Researcher: The binder covers a mostly helical surface on the target, a hydrolase, along with the loops beside it. The target sequence is: MDTKGNRIIAVDFDGTLHMGTWPEIGDVNMTVFNFCRNEQLNGSRLILWTNRDGEQLEDAVAWCKERGLEFDAVNENLPELIELYGNDCRKINADIYIDDKAVNPIRRRQIAGLTSLNPYDNPTDRETFAQIQKQKETERKESNQNEETEKNSESDIQTEKARETET

The starting design, a 74-residue minibinder, is: GLEPKDYKYMYIFFEIIEKEGYKIVKVEAIIMKLDGKIYPVEILVTLPKDKKLSDLEYMKLLDKAQKRVVELAQ

Folding the sequences together gives this model.
Amino acid sequence: MDTKGNRIIAVDFDGTLHMGTWPEIGDVNMTVFNFCRNEQLNGSRLILWTNRDGEQLEDAVAWCKERGLEFDAVNENLPELIELYGNDCRKINADIYIDDKAVNPIRRRQIAGLTSLNPYDNPTDRETFAQIQKQKETERKESNQNEETEKNSESDIQTEKARETET
Amino acid sequence: GLEPKDYKYMYIFFEIIEKEGYKIVKVEAIIMKLDGKIYPVEILVTLPKDKKLSDLEYMKLLDKAQKRVVELAQ
Repeated sequence: MDTKGNRIIAVDFDGTLHMGTWPEIGDVNMTVFNFCRNEQLNGSRLILWTNRDGEQLEDAVAWCKERGLEFDAVNENLPELIELYGNDCRKINADIYIDDKAVNPIRRRQIAGLTSLNPYDNPTDRETFAQIQKQKETERKESNQNEETEKNSESDIQTEKARETET
Repeated sequence: GLEPKDYKYMYIFFEIIEKEGYKIVKVEAIIMKLDGKIYPVEILVTLPKDKKLSDLEYMKLLDKAQKRVVELAQ
């Protein structure tokens, strides 16, 4: 709750507001987008809580704004709550958290459906991990080898994935 | 315009209705005023079965429905 009693919603971006593969922005997730939009129409506060930073974060905020969704805060707590408590902890204070990697510990059905915690079973995470591994290999080779590695690395990074969401 | 304090709720919904050979995008907007009176608006768009509205086209329909229901409820 904010200081006026409005509900606070923290929402992730990648895999939550859109269905694309990081670092790209894919199709809008209409279910989540419309939920957030309707909540704001009824006075709820909306916080974007994402691992994106710098230019990629600015792009995400602009992408949402172009589509009519604006945030009361981005990766930070609401200013009036920071003032009320006298601190700004790393956890976002919200009443609802919307994230494709969230598990609700009270809803046993959701926990049972996520009992496999293998990080490589999530296509977005698997592709992200593969990109990081490739980046590290390229950086190692830059000290002594240049042309062949550069050509191959660029062609491999731009693989697209089809969206699978139905709502 | 209306502010959240001026109504009990406002909701805007969309639904895709599949038909034989075509589909209908249905957007509904509803305001309940503080006195409990309800103001509904509906927008229907007919599309070929294989056609899809872009994300921005969907958002324009939601915005249009919102503007119409606010005008109706004022």

How do they meet?

Modeller: The binder's first strand runs along the target's N34, N38, L41 and N42, making hydrogen bonds through its backbone. The binder's helix lies against the target's V28, M30, F33, R37 and R67. All the structures and binding effects here come from computation, not from measurement. Each variant is compared with the parent, meaning the best design so far.

Researcher: What does I12R+Y58K do, with one edit in the first strand and one in the helix?

Modeller: The pair is predicted to improve binding, and this variant becomes the parent. R12 keeps isoleucine's backbone hydrogen bonds to the target's N34 and N38 and its contact with L41, but brings a positive charge near the target's R37. K58 rests against the target's M30 as tyrosine did, plausibly using the hydrocarbon part of its side chain. The binder repositions, so that its D55 reaches the target's R67 while its L62 and Q66 lose R37. These contacts do not clearly explain the gain, and neither edit can take the credit alone.

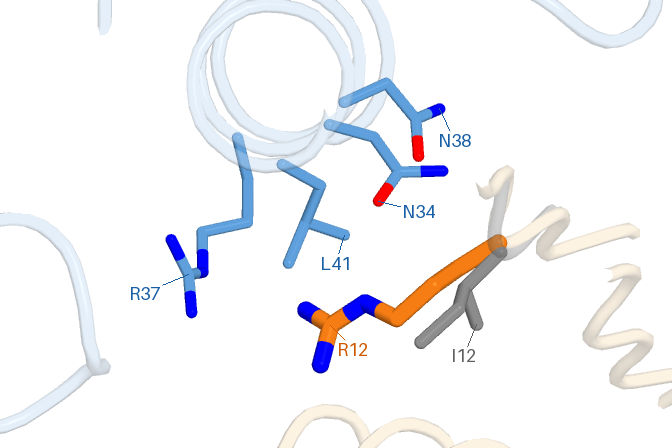
I12R near the target's N34, R37, N38 and L41, with the old binder laid onto the new pose; the old side chain is gray, the new one orange and the target's residues blue. In every panel, a dashed line is a polar contact in that particular model; the text counts only contacts that most of the models share.

Researcher: What about P40E, in the third strand?

Modeller: Predicted binding is much weaker. The binder's P40 only grazes the target's K161 and A162, and with glutamate the complex has no reliable arrangement. Such light contact hardly accounts for the loss. Proline restricts the backbone, so it may hold a local shape that a flexible, charged residue does not.

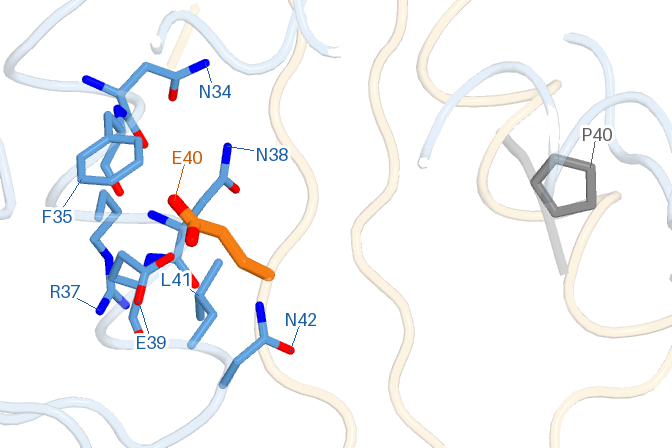
P40E laid onto the parent's pose, with the target's N34, R37, N38, L41 and N42 among the residues drawn.

Researcher: And F13L, in the first strand?

Modeller: That variant is expected to be a far weaker binder. The binder's F13 brushes the target's N34 and F129, while the leucine version cannot be placed with confidence. Leucine is hydrophobic too, but smaller and without a flat ring. The phenylalanine may support the strand next to position 12, where the backbone bonds to the target.

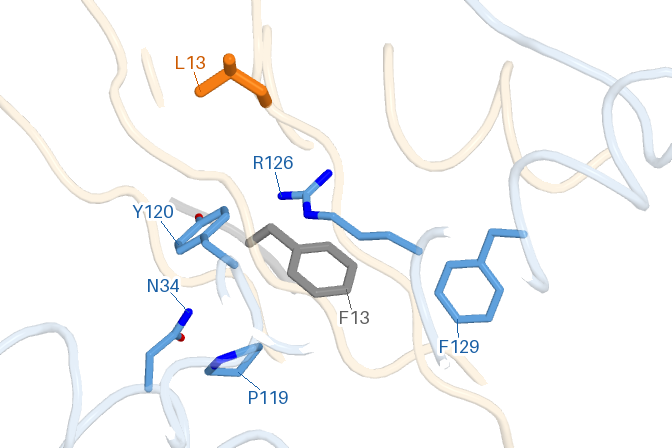
F13L overlaid on the parent's pose, near the target's N34, P119, Y120, R126 and F129.

Researcher: How does P48N fare, further along the third strand?

Modeller: It is predicted to impair binding severely. The binder's P48 has no lasting contact with the target, yet asparagine leaves the binding mode uncertain. The contacts give no explanation, though losing proline's rigidity could loosen the binder's own fold.

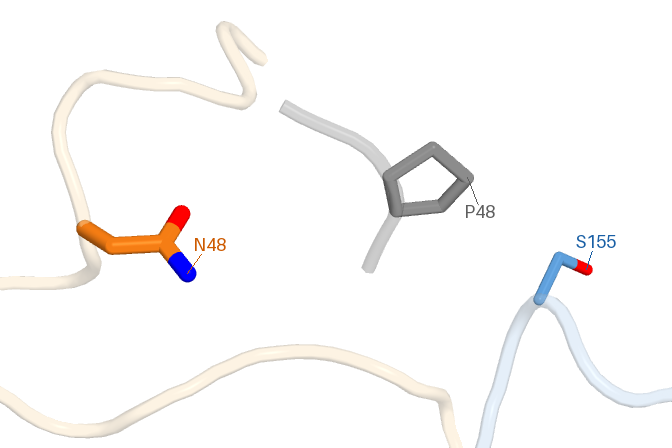
P48N laid onto the parent's pose, with the target's S155.

Researcher: What happens with I38E+L44P, both in that strand?

Modeller: Together they make predicted binding far weaker, and no dependable complex emerges. Neither original residue touches the target consistently in the parent. Proline lacks the backbone NH that strands use for pairing, and glutamate puts a charge in place of a hydrophobic group. Either could disturb the sheet, and this variant cannot separate them.

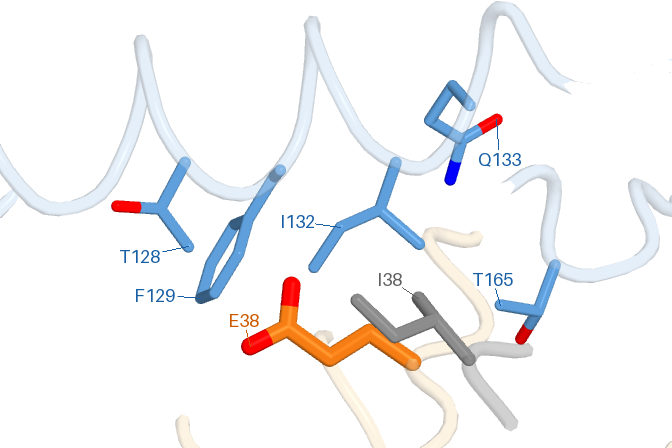
I38E overlaid on the parent's pose, near the target's T128, F129, I132, Q133 and T165.

Researcher: Still in the third strand, what of T46I?

Modeller: A much weaker binder is expected. The binder's T46 makes no regular contact with the target, and with isoleucine the docking becomes unreliable. Both side chains branch at the first carbon and generally suit strands. The edit removes a hydroxyl and adds bulk, but the contacts do not show why that matters.

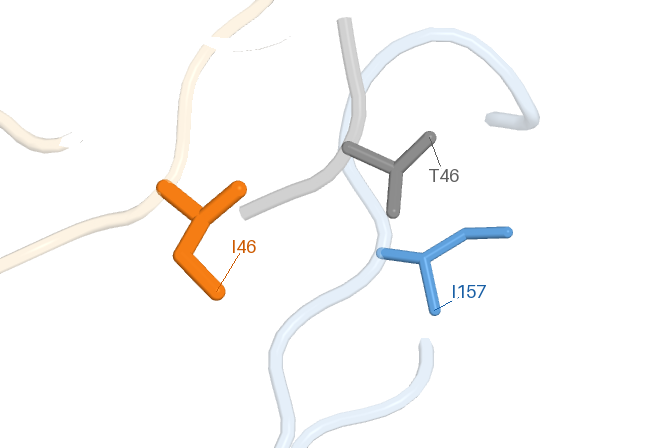
T46I laid onto the parent's pose, with the target's I157.

Researcher: Suppose that position takes arginine, in E15V+T46R?

Modeller: This combination is predicted to impair binding. Position 15, in the binder's first strand, stays out of steady contact as either glutamate or valine, and R46 only skims the target's Q158. The binder settles differently, and its M59 loses the target's V28. Giving up that hydrophobic contact may be the cost, although it cannot be assigned to either edit.

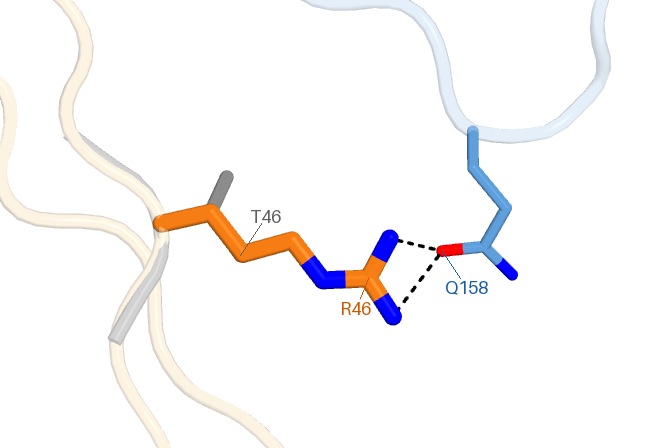
T46R near the target's Q158, with the old binder laid onto the new pose.

Researcher: What comes of K52L+M59K, in a loop and the helix?

Modeller: Predicted binding becomes far weaker, with no trustworthy placement for the variant. In the parent, the binder's K52 forms a salt bridge with the target's D27, and its M59 nestles among V28, M30, F33 and R67. Leucine cannot make that salt bridge, and lysine at 59 would bring a positive charge into a largely hydrophobic patch beside an arginine. Both look unfavorable, but their shares of the loss are unknown.

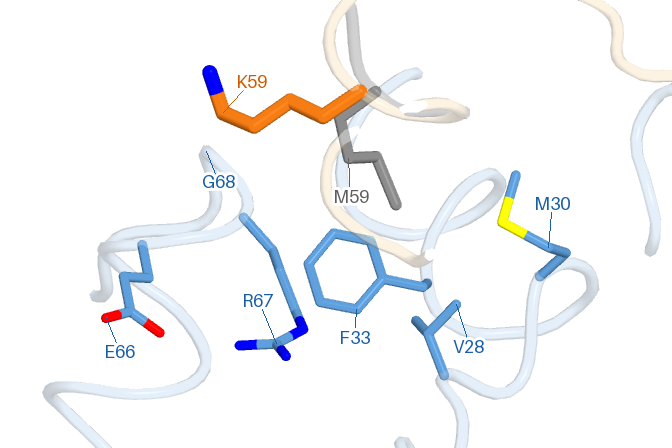
M59K overlaid on the parent's pose, near the target's V28, M30, F33, E66, R67 and G68.

Researcher: How about L61N, also in the helix?

Modeller: It is expected to be a much weaker binder. The binder's L61 has no persistent target contact, and the asparagine variant finds no convincing position on the target. Asparagine is polar and favors helices less than leucine does, so I would suspect an effect on the helix or its seating against the sheet.

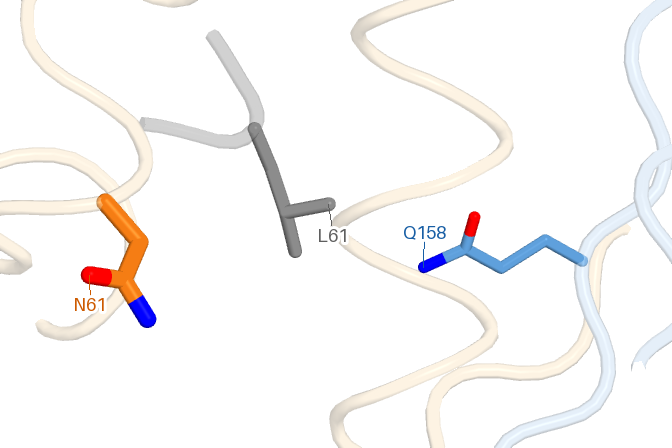
L61N laid onto the parent's pose, with the target's Q158.

Researcher: What does Y9W do in the first strand?

Modeller: Tryptophan there is predicted to impair binding greatly. The binder's Y9 lightly touches the target's N42 and I132, whereas with W9 the complex is poorly defined. The residue remains aromatic, but it grows and loses its hydroxyl. Either difference might matter, and those faint contacts cannot settle which.

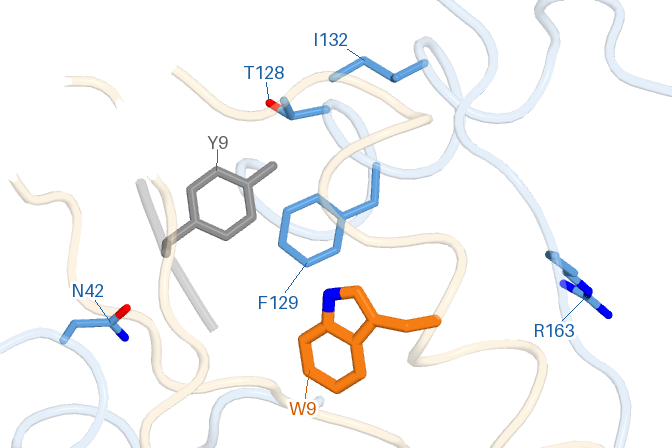
Y9W overlaid on the parent's pose, near the target's N42, T128, F129, I132 and R163.

Researcher: And K26E, a charge reversal in the second strand?

Modeller: Predicted binding is far weaker with it. The binder's K26 holds no stable contact with the target, and the glutamate variant has no dependable docking. A change in the binder's overall charge or its internal charge pairing is possible, but nothing in the contacts explains the result.

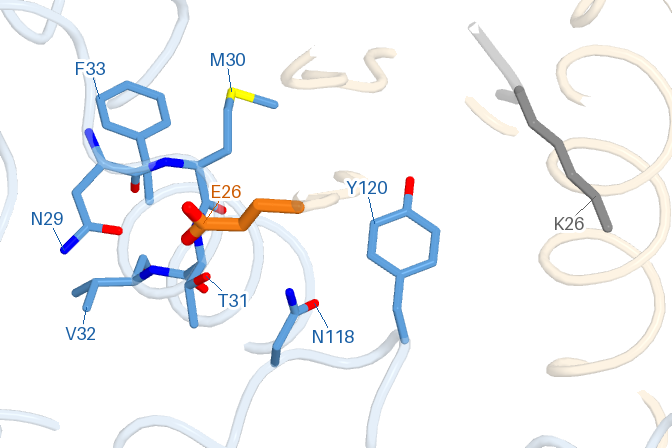
K26E laid onto the parent's pose, with the target's N29 through F33, N118 and Y120.

Researcher: Back in the helix, how does L56K compare?

Modeller: The variant is expected to be a weaker binder. The binder's L56 lies against the target's R67, but lysine gives that up and only grazes E66, without a salt bridge. The binder also moves, and its R12 loses the backbone hydrogen bond to the target's N34. An uncharged side chain probably sits more comfortably along the arginine.

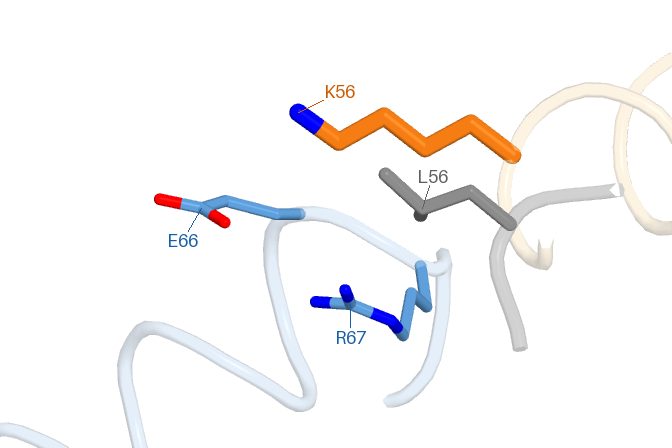
L56K beside the target's E66 and R67.

Researcher: What about L56F at the same position?

Modeller: That too is predicted to impair binding. F56 contacts both E66 and R67 on the target, where leucine meets R67, but the binder shifts and its P4 loses the target's G43. So charge cannot be the whole story at 56. Both replacements move the binder and cost a contact elsewhere, which suggests that leucine's size and shape suit the overall fit.

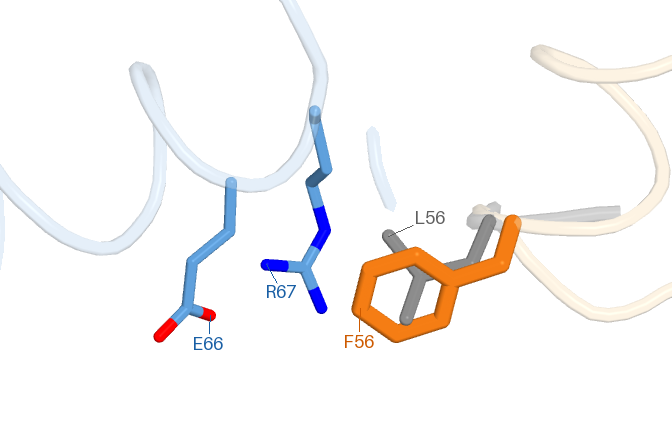
L56F beside the target's E66 and R67.

Researcher: What is the effect of L44Y, in the third strand?

Modeller: Much weaker binding is predicted. The binder's L44 does not steadily engage the target, and the tyrosine variant cannot be positioned reliably. The contacts offer no reason. Since the variant carrying proline here also fares badly, leucine may serve the binder's internal packing, though that variant has a second edit.

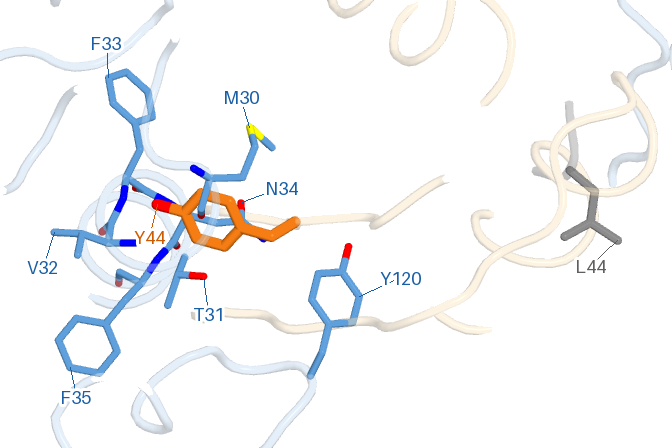
L44Y overlaid on the parent's pose, near the target's M30 through F35 and Y120.

Researcher: What does M32K do in the second strand?

Modeller: It is predicted to improve binding greatly, and it becomes the parent, keeping I12R+Y58K. Methionine at 32 has no consistent target contact, while lysine lies against the target's D125 and forms a salt bridge with it. As the binder adjusts, its I38 reaches the target's T128 and its P4 reaches N42, although its D55 loses R67. The long, positive side chain appears to anchor the sheet to a second patch of the target.

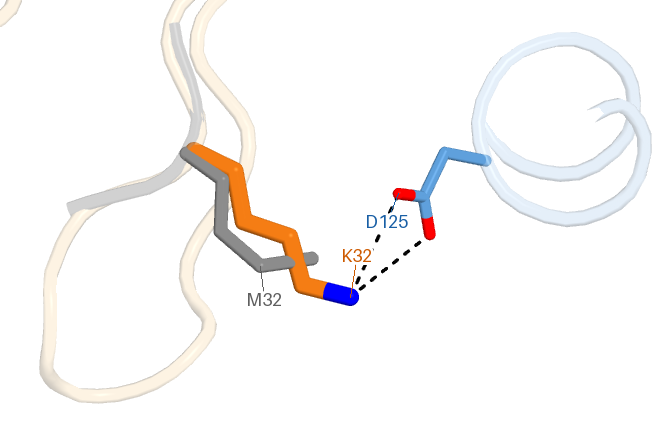
M32K near the target's D125, with the old binder laid onto the new pose.

Researcher: And R12I, which restores the starting residue?

Modeller: Predicted binding is stronger, so this edit is carried forward. I12 keeps the backbone hydrogen bonds to the target's N34 and N38. Arginine's contact with L41 goes, but so does its positive charge near R37. With the binder reseated, its L62 regains the target's R37, its D63 forms a salt bridge with R37, and its D55 returns to R67. Relief of repulsion is a plausible cause. The earlier gain from I12R+Y58K may therefore have come from K58, but that edit is never compared on its own.

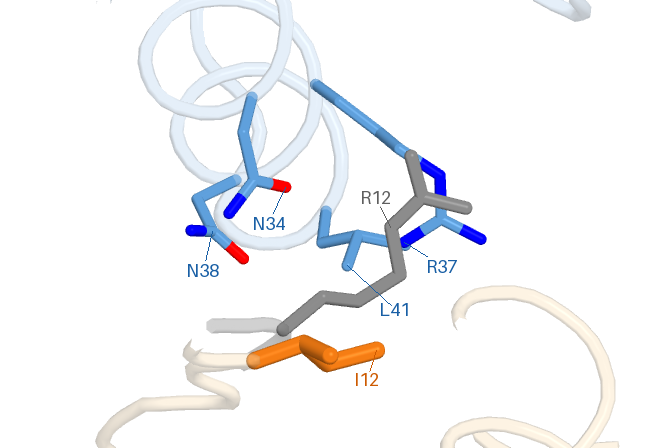
R12I near the target's N34, R37, N38 and L41.

Researcher: Which design is best overall?

Modeller: The starting design with M32K+Y58K, which is expected to be a far stronger binder than the start. Its modelled interface is confident, and its sequence is: GLEPKDYKYMYIFFEIIEKEGYKIVKVEAIIKKLDGKIYPVEILVTLPKDKKLSDLEKMKLLDKAQKRVVELAQ

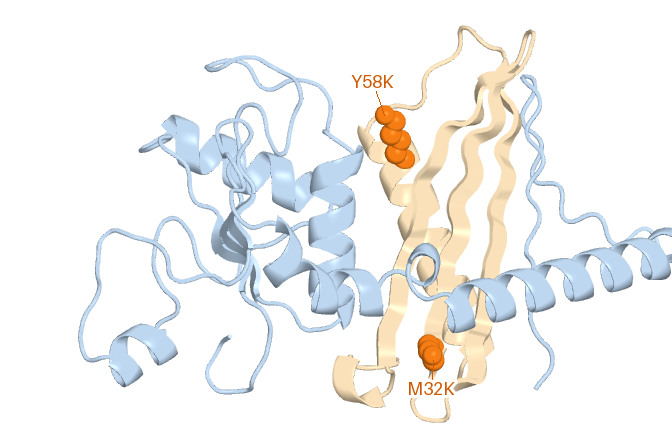
The whole final complex, with the target pale blue, the binder pale orange and the side chains that differ from the start as orange spheres.

Researcher: What does this target want from a binder?

Modeller: The predictions favor a strand whose backbone, at binder positions 10 and 12, bonds to the target's N34, N38 and N42, with uncharged isoleucine at 12. They favor hydrophobic side chains on the target's hydrophobic spots: the binder's M59 against V28, M30 and F33, its F14 against M30, and its Y7 and M10 against L41. At the second patch, the binder's I30, I38 and P40 cover the target's T128, F129 and I132.

Around these, the predictions favor complementary charges, most clearly lysine at binder position 32 for the target's D125, which also takes a hydrogen bond from the binder's Y9. The binder's K52 pairs with the target's D27, its D55 with R67, and its D63 with R37. They disfavor a positive charge near the target's R37, and lysine or phenylalanine in place of the binder's L56. They also favor keeping the binder's Y9, F13, K26, P40, L44, T46, P48 and L61, where the replacements tried weaken predicted binding even though the parent shows little or no target contact.